Designing a minibinder against 3-ketoacyl-ACP reductase

A phenylalanine juts from a helix of 3-ketoacyl-ACP reductase, with aspartates close by and a glycine-containing loop alongside. This patch is part of the site addressed by an 85-residue helical binder. Every structure and binding outcome here is computed, with no measured affinity behind it.

Target sequence: MRLEDKTVVVTGAAAGIGRATAERCAEEGARVVVTDIDSSGGEAVVETIEDAGGEATFSELDVTDSDQFHAVIDAVAAENGLDVLVNNAGTGHPSSRMEETDESIRDFVMDVNVNGVWNGCHAALPHLKEQGHGAIVNVGSLASILGLPKQAAYSLSKGAVLNFTRAVAAEAGPHGVRANTVCPGFTNTQLVEQYLEGQGDPEEARKEMEAQYPLKRLAEPEEVADAILFLASDEASFVSGHGLVVDGGFSTC

Starting binder: MKSLEEIFSEPFYDFMLFEFLDFSMRRLEAAFGKKIKNPKDRRRAKILLRQLLKRLDNPAVRKYYEKFVKLLKEEGFEDIIKEVR

Co-folded model of the target and the binder:
Amino acid sequence: MRLEDKTVVVTGAAAGIGRATAERCAEEGARVVVTDIDSSGGEAVVETIEDAGGEATFSELDVTDSDQFHAVIDAVAAENGLDVLVNNAGTGHPSSRMEETDESIRDFVMDVNVNGVWNGCHAALPHLKEQGHGAIVNVGSLASILGLPKQAAYSLSKGAVLNFTRAVAAEAGPHGVRANTVCPGFTNTQLVEQYLEGQGDPEEARKEMEAQYPLKRLAEPEEVADAILFLASDEASFVSGHGLVVDGGFSTC
Amino acid sequence: MKSLEEIFSEPFYDFMLFEFLDFSMRRLEAAFGKKIKNPKDRRRAKILLRQLLKRLDNPAVRKYYEKFVKLLKEEGFEDIIKEVR
């Protein structure tokens, strides 16, 4: 098992990529701390993991609340130790030209996508450094490496996450701690499925989304989770400061 | 060669909206369900309500709007609705 005896904290773990990451890590022998603002969704993920014979607990967490993040991480470290933090919580915003984007929208996205990642790393690094081992995996986006039209605040936030991760890796490396970013393309989450079902022609909408990817489909959440799992595992022992793109070839065209 | 704007289509831009709506809704449900009245969550509620009001011709957005208005009324924050309208 690739994560046997490791304690893994995942943010935004109640749904989508975060849920798939929690489930995959538990399947590989991790003790998973499922965190999310959605307590009922997060508890459902814990139940699913436990029903499959895995080990998980739930902690409510708003990643924009630094004191809460520190409290959750400190409790995890004190009880069983902390080996991996996956900063997955994030949000998009309504599409708008840069000069027409409300500053309150920018601030909201930056608070979740950037400050949330900062808060997690800030809380986790003292524990990881003291241990002399561990890994941080930050979930970026295609927007980490490509400027997305009408998504300037999102692009700013995800580009910041990528380069911030490099700084963390540089500082943490002498202490045996790695930090990396996963940059997923559009991923077929339950929210995407619900969106498509609401379209007048769901099949045509799906085809439009898929057409731009060389692999001619969206990633499944488990495929992104497998990349996160690799970066979290000792198989990635010499991978640090990296942005691993998981986009079906989209960015090569 | 197509630009990124030409490559991205209506479904992508619509999804970014729904990701924002879903995240914002779950966050505010947690905050207001605990009767937390901090100014930050009040500002976030106004932001969400403005975005919903702009797009009521979309049936899925109307579902979020109806749910959110119900939440605000049930938790005693109906004044936010009046301030935004």
């Amino acid at each position: 098992m690739r994560l046997e005896d490791k304690t893994v904290v995942v943010t935004g773990a109640a749904a989508g990529i975060g849920r798939a990451t929690a489930e995959r890590c538990a399947e590989e022998g991790a003790r998973v701390v499922v965190t999310d603002i959605d307590s009922s969704g997060g508890e459902a993920v814990v139940e699913t993991i436990e029903d499959a014979g895995g080990e998980a607990t739930f902690s409510e967490l708003d990643v924009t609340d630094s004191d809460q993040f520190h409290a959750v991480i400190d409790a995890v470290a004190a009880e069983n130790g902390l080996d991996v933090l996956v900063n997955n919580a994030g949000t998009g915003h309504p599409s708008s030209r840069m000069e027409e984007t409300d500053e309150s929208i920018r601030d909201f996205v930056m608070d979740v996508n950037v400050n949330g990642v900062w808060n997690g790393c800030h809380a986790a690094l003292p524990h990881l450094k003291e241990q002399g081992h561990g890994a941080i995996v930050n979930v970026g986006s295609l927007a980490s490496i490509l400027g997305l039209p009408k998504q300037a605040a999102y692009s700013l936030s995800k580009g910041a996450v990528l380069n911030f991760t490099r700084a963390v890796a540089a500082e943490a490396g002498p202490h045996g701690v790695r930090a990396n970013t996963v940059c997923p393309g559009f991923t077929n989450t339950q929210l995407v499925e619900q969106y498509l079902e609401g379209q007048g022609d769901p099949e045509e909408a799906r085809k439009e989304m898929e057409a731009q990817y060389p692999l001619k489909r969206l990633a499944e959440p488990e495929e992104v989770a497998d990349a996160i799992l690799f970066l979290a595992s000792d198989e990635a022992s010499f991978v640090s400061g990296h942005g691993l793109v998981v986009d079906g070839g989209f960015s090569t065209c | 060669m197509k630009s990124l704007e030409e490559i991205f289509s209506e479904p992508f831009y619509d999804f970014m909206l729904f990701e924002f709506l879903d995240f914002s809704m779950r966050r505010l449900e947690a905050a207001f369900g605990k009767k937390i009245k901090n100014p930050k969550d009040r500002r976030r509620a106004k932001i969400l309500l403005r975005q919903l009001l702009k797009r009521l011709d979309n049936p899925a957005v109307r579902k979020y709007y109806e749910k959110f208005v119900k939440l605000l009324k049930e938790e005693g924050f109906e004044d936010i609705i009046k301030e935004v309208r």

That phenylalanine is the target's Phe108. The binder's first helix runs across the site, and its second lies beside Phe108. Replacements are always in the binder, and each variant is compared with the baseline, the best design so far.

What does Glu10Asp+Asp14Tyr+Arg26Leu do? Prediction: binding is greatly reduced, and the complex cannot be placed reliably. In the first helix, Glu10 only grazes target Tyr195, Asp14 hydrogen-bonds to it, and Arg26 lies against target Asp38. Removing these polar partners may be costly, but no new contacts can be read.

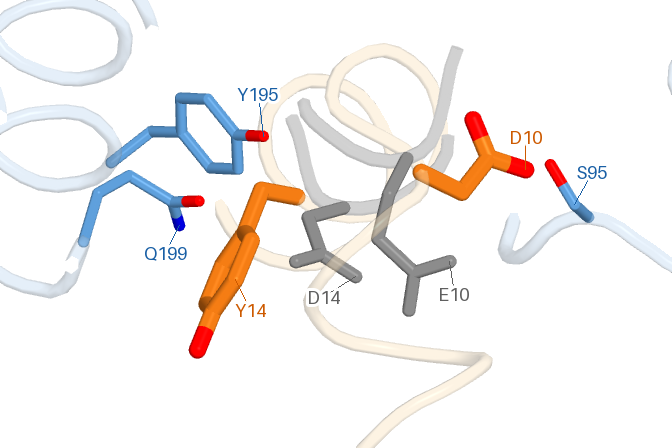
Asp14Tyr and Glu10Asp near target Ser95, Tyr195 and Gln199, with old side chains gray, new ones orange and target residues blue. The close-ups each come from a single predicted structure, whose polar contacts are dashed; the description keeps to bonds found in a majority of the models.

How does Met16Tyr+Asp22Ile fare? Prediction: binding is reduced. Met16 reaches target Gln151 and Tyr154, whereas the stiffer tyrosine reaches only Gln151. Ile22 keeps the aspartate's contact with target Leu191. Binder Asp14 and Glu19 also lose hydrogen bonds, suggesting that the first helix sits less well.

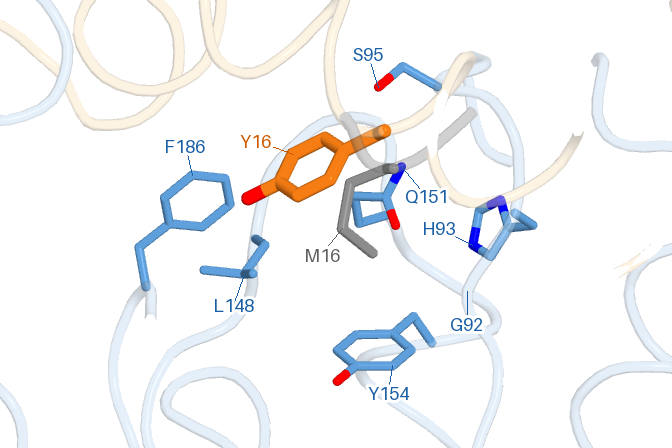
Met16Tyr beside target Gln151 and Tyr154.

What follows from Phe23Ile+Arg44Gly? Prediction: the variant has reduced binding. Phe23 spans target Thr91, Phe108 and Val112, but the shorter isoleucine retains only Thr91. In the second helix, glycine gives up Arg44's contact with target Phe108 and its salt bridge to Asp111. Both changes plausibly leave this hydrophobic patch less covered.

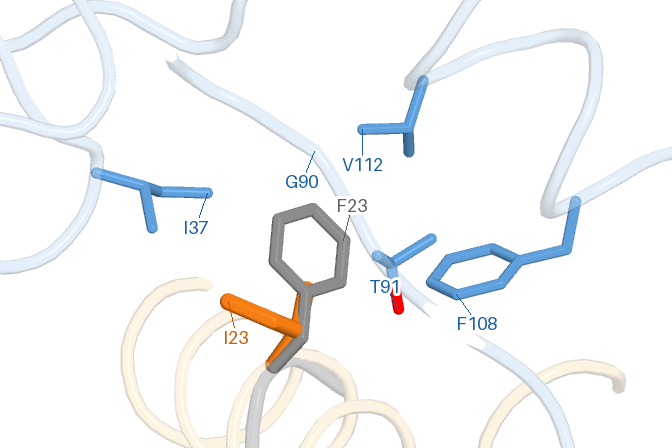
Phe23Ile beside target Thr91, Phe108 and Val112.

What about Phe12Arg+Tyr13Phe+Gln51Leu? Prediction: binding is reduced. Arg12 leaves the fringe of target Phe186 for a salt bridge with Glu208. Position 13 moves from target Ser95, Pro149 and Lys150 to Tyr195 and Met209, while Leu51 keeps target Pro94 but loses Ile105. The first helix appears to shift, and its new contacts apparently fail to compensate.

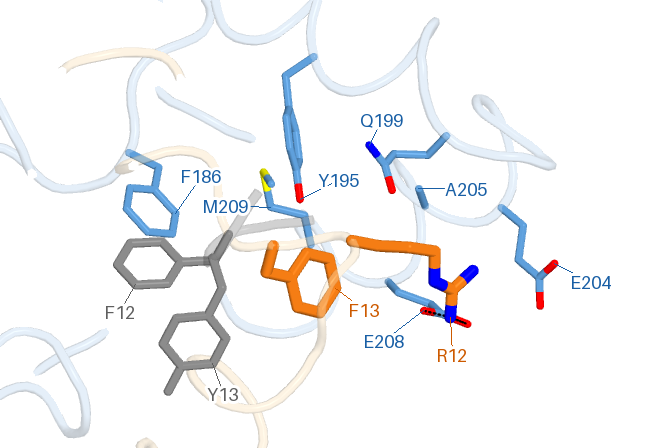
Tyr13Phe and Phe12Arg near target Tyr195, Glu208 and Met209.

What is the effect of Ala30Leu+Arg55Met+Tyr64Leu? Prediction: binding is sharply reduced, with no dependable bound arrangement. Ala30 only brushes target Ile37, the loop residue Arg55 brushes target Pro94, and Tyr64 in the third helix has no lasting target contact. Such sparse contacts do not explain the loss.

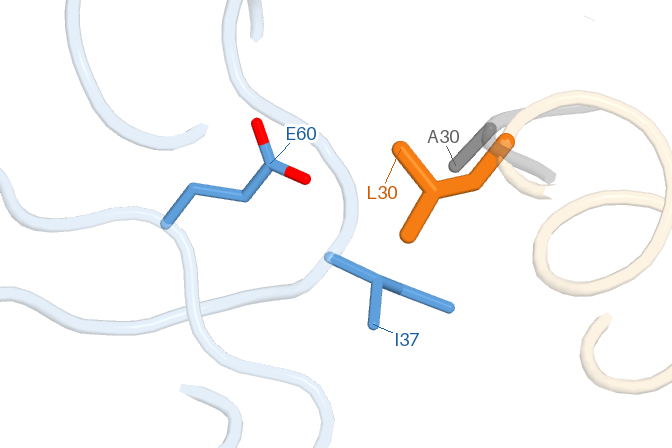
Ala30Leu near target Ile37 and Glu60.

How does Glu19Met+Phe20Tyr+Arg26Lys compare? Prediction: binding is improved, and this variant becomes the baseline. Met19 trades a hydrogen bond to the target's Gly92 backbone for close contact with Thr91 and Gly92, while retaining Leu191. Tyr20 stays against target His93, Pro94 and Phe108, and Lys26 forms a salt bridge with target Asp38. A flexible nonpolar chain along the loop and a better-placed charge could both help, though neither is tested alone.

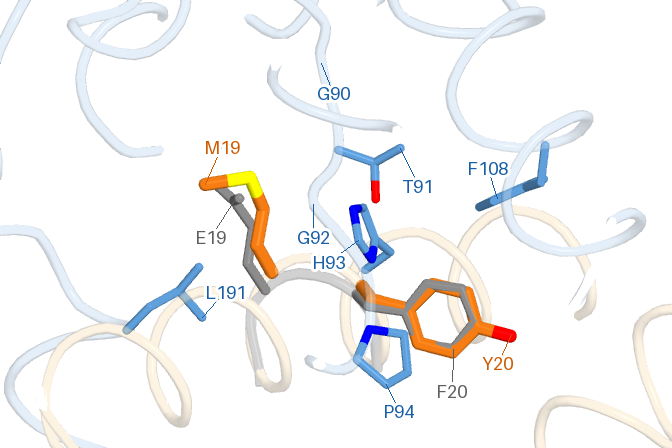
Phe20Tyr and Glu19Met beside target Thr91, Gly92, His93, Pro94 and Leu191.

What happens with Phe23Tyr+Arg27Phe? Prediction: improved binding makes this the new baseline. Tyr23 keeps the phenylalanine's contacts, including target Thr91, Phe108 and Val112. Phe27 gives up a salt bridge to target Asp62 and a hydrogen bond to Thr64, but stays against Phe108. Burying ring against ring may outweigh those polar bonds, although the contacts alone show no gain.

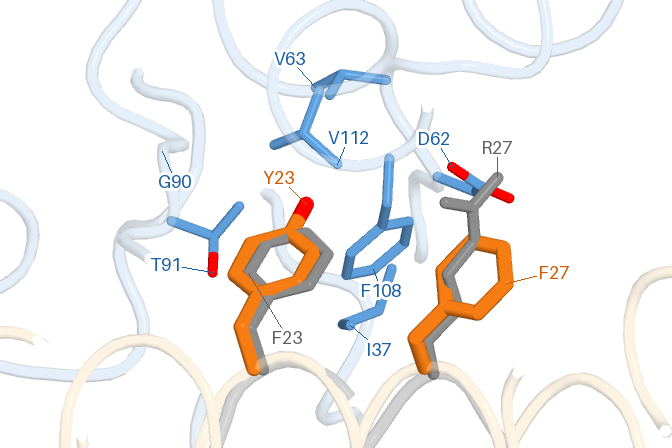
Phe23Tyr and Arg27Phe around target Asp62, Thr91, Phe108 and Val112.

Where does Glu5Asp+Lys63Asp lead? Prediction: binding is reduced. Near the start of the first helix, the shorter Asp5 loses Glu5's salt bridge to target Arg97. In the third helix, reversing the charge of Lys63 removes its bridge to target Glu197. Either loss could contribute.

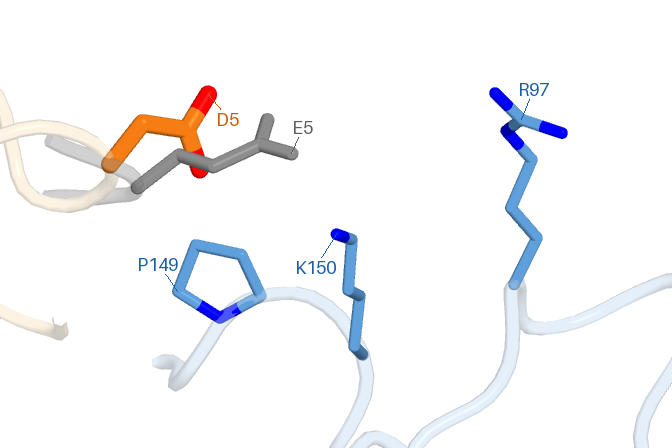
Glu5Asp near target Arg97, Pro149 and Lys150.

What comes of Tyr13Ala+Arg44Tyr+Ile47Ala? Prediction: binding is improved, and all three replacements enter the baseline. Ala13 sheds the tyrosine's contacts with target Pro149 and Lys150. Tyr44, like the arginine, lies against target Phe108, but adds contact with Asp107 and a hydrogen bond to Asp111. Ala47 still meets target Ile105. Binder Tyr20 and Ser24 gain contact with Phe108, so the smaller side chains may let the helices settle around it.

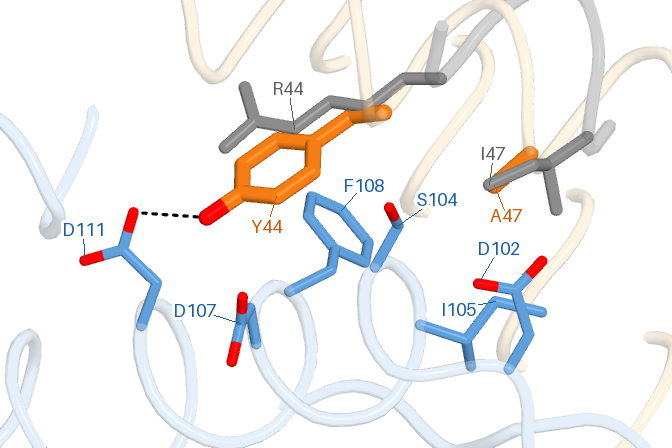
Arg44Tyr and Ile47Ala beside target Ile105, Asp107, Phe108 and Asp111.

What does Ser9Gly+Met16Trp bring? Prediction: binding is essentially unchanged, so the baseline stays. Position 9 remains clear of the target. Trp16 retains target Gln151 and Tyr154 and adds Gly92, Leu148 and Phe186. There seems to be room for a large ring, but the wider contact brings no net benefit in this pair.

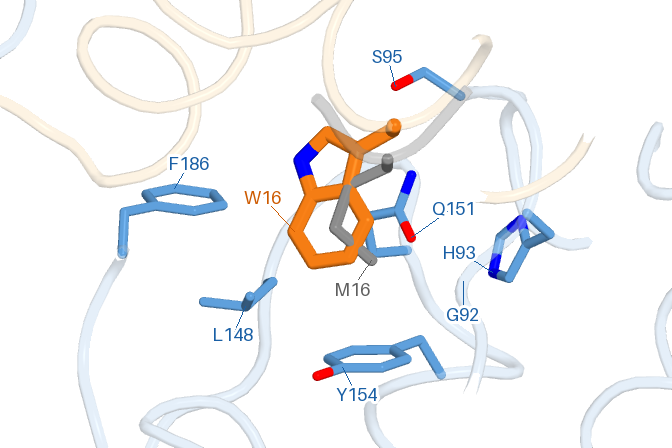
Met16Trp among target Gly92, Leu148, Gln151, Tyr154 and Phe186.

How does Leu4Glu+Lys26Met+Arg43Ala turn out? Prediction: the result is reduced binding. Glu4 stays against target Pro149 and gains a salt bridge to Arg97, but neutral Met26 cannot keep the bridge to target Asp38. Position 43, in the second helix, is peripheral either way. The lost charge pair may matter, as may binder Ile7 and Phe8 slipping off target Phe250 and Leu148, respectively.

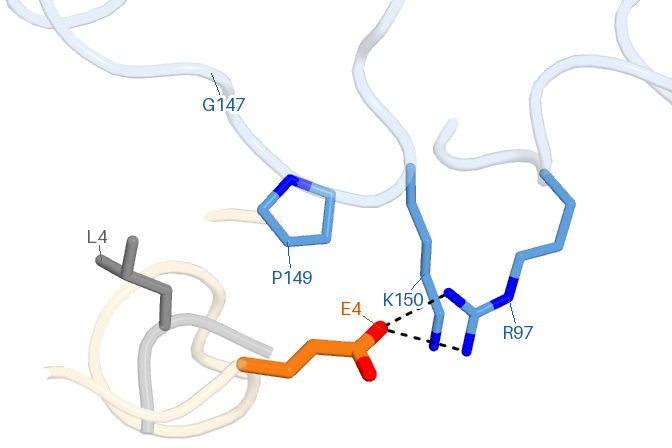
Leu4Glu near target Arg97 and Pro149.

And Ser9Gly+Gln51Glu? Prediction: binding is about the same, and the baseline is kept. Gly9, like the serine, makes no steady contact. Glu51 preserves the glutamine's contacts with target Pro94 and Ile105 but brings a negative charge near target Asp102. Any repulsion at this edge appears tolerable.

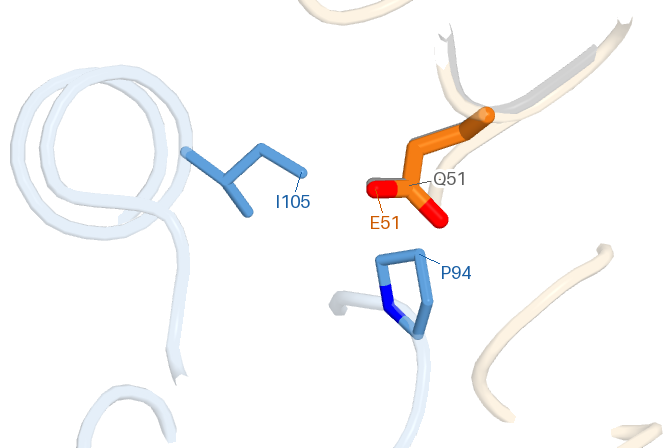
Gln51Glu beside target Pro94 and Ile105.

What results from Ala13Tyr+Tyr20Phe+Lys26Arg? Prediction: these returns to starting residues leave binding greatly reduced. Tyr13 regains target Pro149 and Lys150, and Arg26 still forms a salt bridge with target Asp38. However, Phe20 loses target Phe108, as does binder Ser24, and Tyr44 loses its hydrogen bond to target Asp111. The fit around Phe108 seems to loosen, though no single replacement can be blamed.

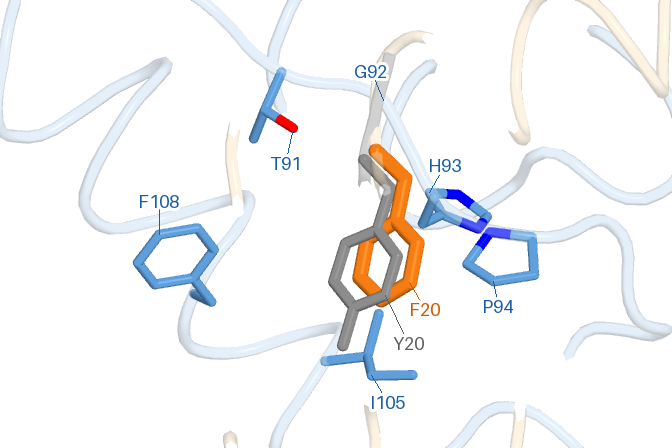
Tyr20Phe beside target His93, Pro94, Ile105 and Phe108.

How does Phe15Tyr+Tyr20Trp+Phe27Gln perform? Prediction: binding is reduced. Tyr15 keeps its contacts and adds a hydrogen bond to the target's Thr187 backbone, Trp20 meets the same residues as Tyr20, and Gln27 hydrogen-bonds to target Asp62. Meanwhile, binder Lys40 loses its salt bridge to target Asp111. The new hydrogen bonds may not repay that loss, the extra bulk or the removal of a ring beside Phe108.

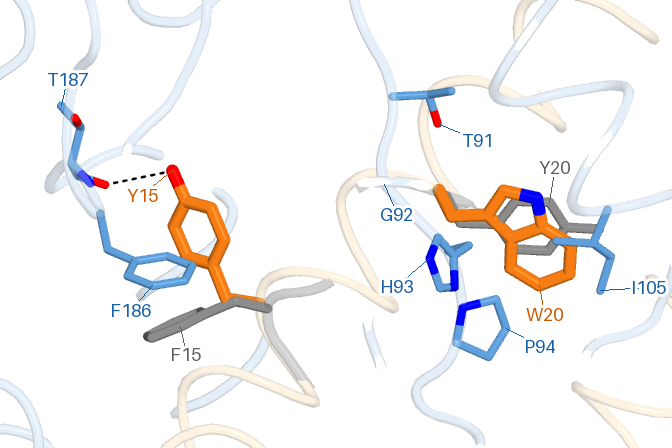
Tyr20Trp and Phe15Tyr near target His93, Pro94, Phe186 and Thr187.

What does Lys2Leu+Phe12Met+Tyr20Gln do? Prediction: binding is severely reduced, and the binder's position becomes uncertain. In the baseline, Lys2 grazes target Gln212, Phe12 rests against target Phe186, and Tyr20 lies between the target's Gly92–Pro94 loop and Ile105 and Phe108. Losing that central ring is a plausible cause, but it is not isolated.

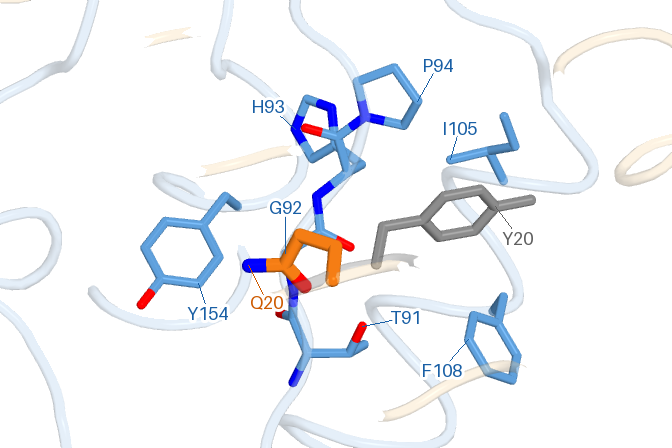
Tyr20Gln laid onto the baseline's pose, near target His93, Pro94, Ile105 and Phe108.

The best design overall carries Tyr13Ala+Glu19Met+Phe20Tyr+Phe23Tyr+Arg26Lys+Arg27Phe+Arg44Tyr+Ile47Ala. Its predicted binding is greatly improved over the start, and its interface is modelled with confidence.

Final binder: MKSLEEIFSEPFADFMLFMYLDYSMKFLEAAFGKKIKNPKDRRYAKALLRQLLKRLDNPAVRKYYEKFVKLLKEEGFEDIIKEVR

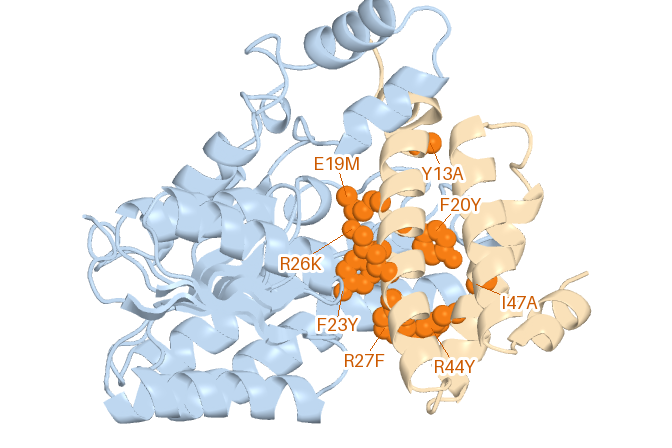
The whole final complex, with the target pale blue, the binder pale orange and side chains that differ from the start as orange spheres.

The predictions favor a binder that surrounds target Phe108 with aromatic rings: tyrosines at 20, 23 and 44 and phenylalanine at 27. They also favor methionine at 19 along the target's Thr91–Gly92 loop, lysine at 26 facing Asp38, and alanines at 13 and 47. These preferences come from grouped replacements, so individual contributions remain uncertain. Retained binder residues complete the modelled interface: Phe8, Phe12 and Phe15 gather around target Phe186, Met16 meets Gln151 and Tyr154, and Lys40 pairs with Asp111.

The predictions argue against combinations that remove the rings around Phe108, put a neutral residue at 26 or an acid at 63, or restore bulk at 13. An added salt bridge, hydrogen bond or larger side chain is no guarantee of better predicted binding, especially when existing contacts are lost in exchange.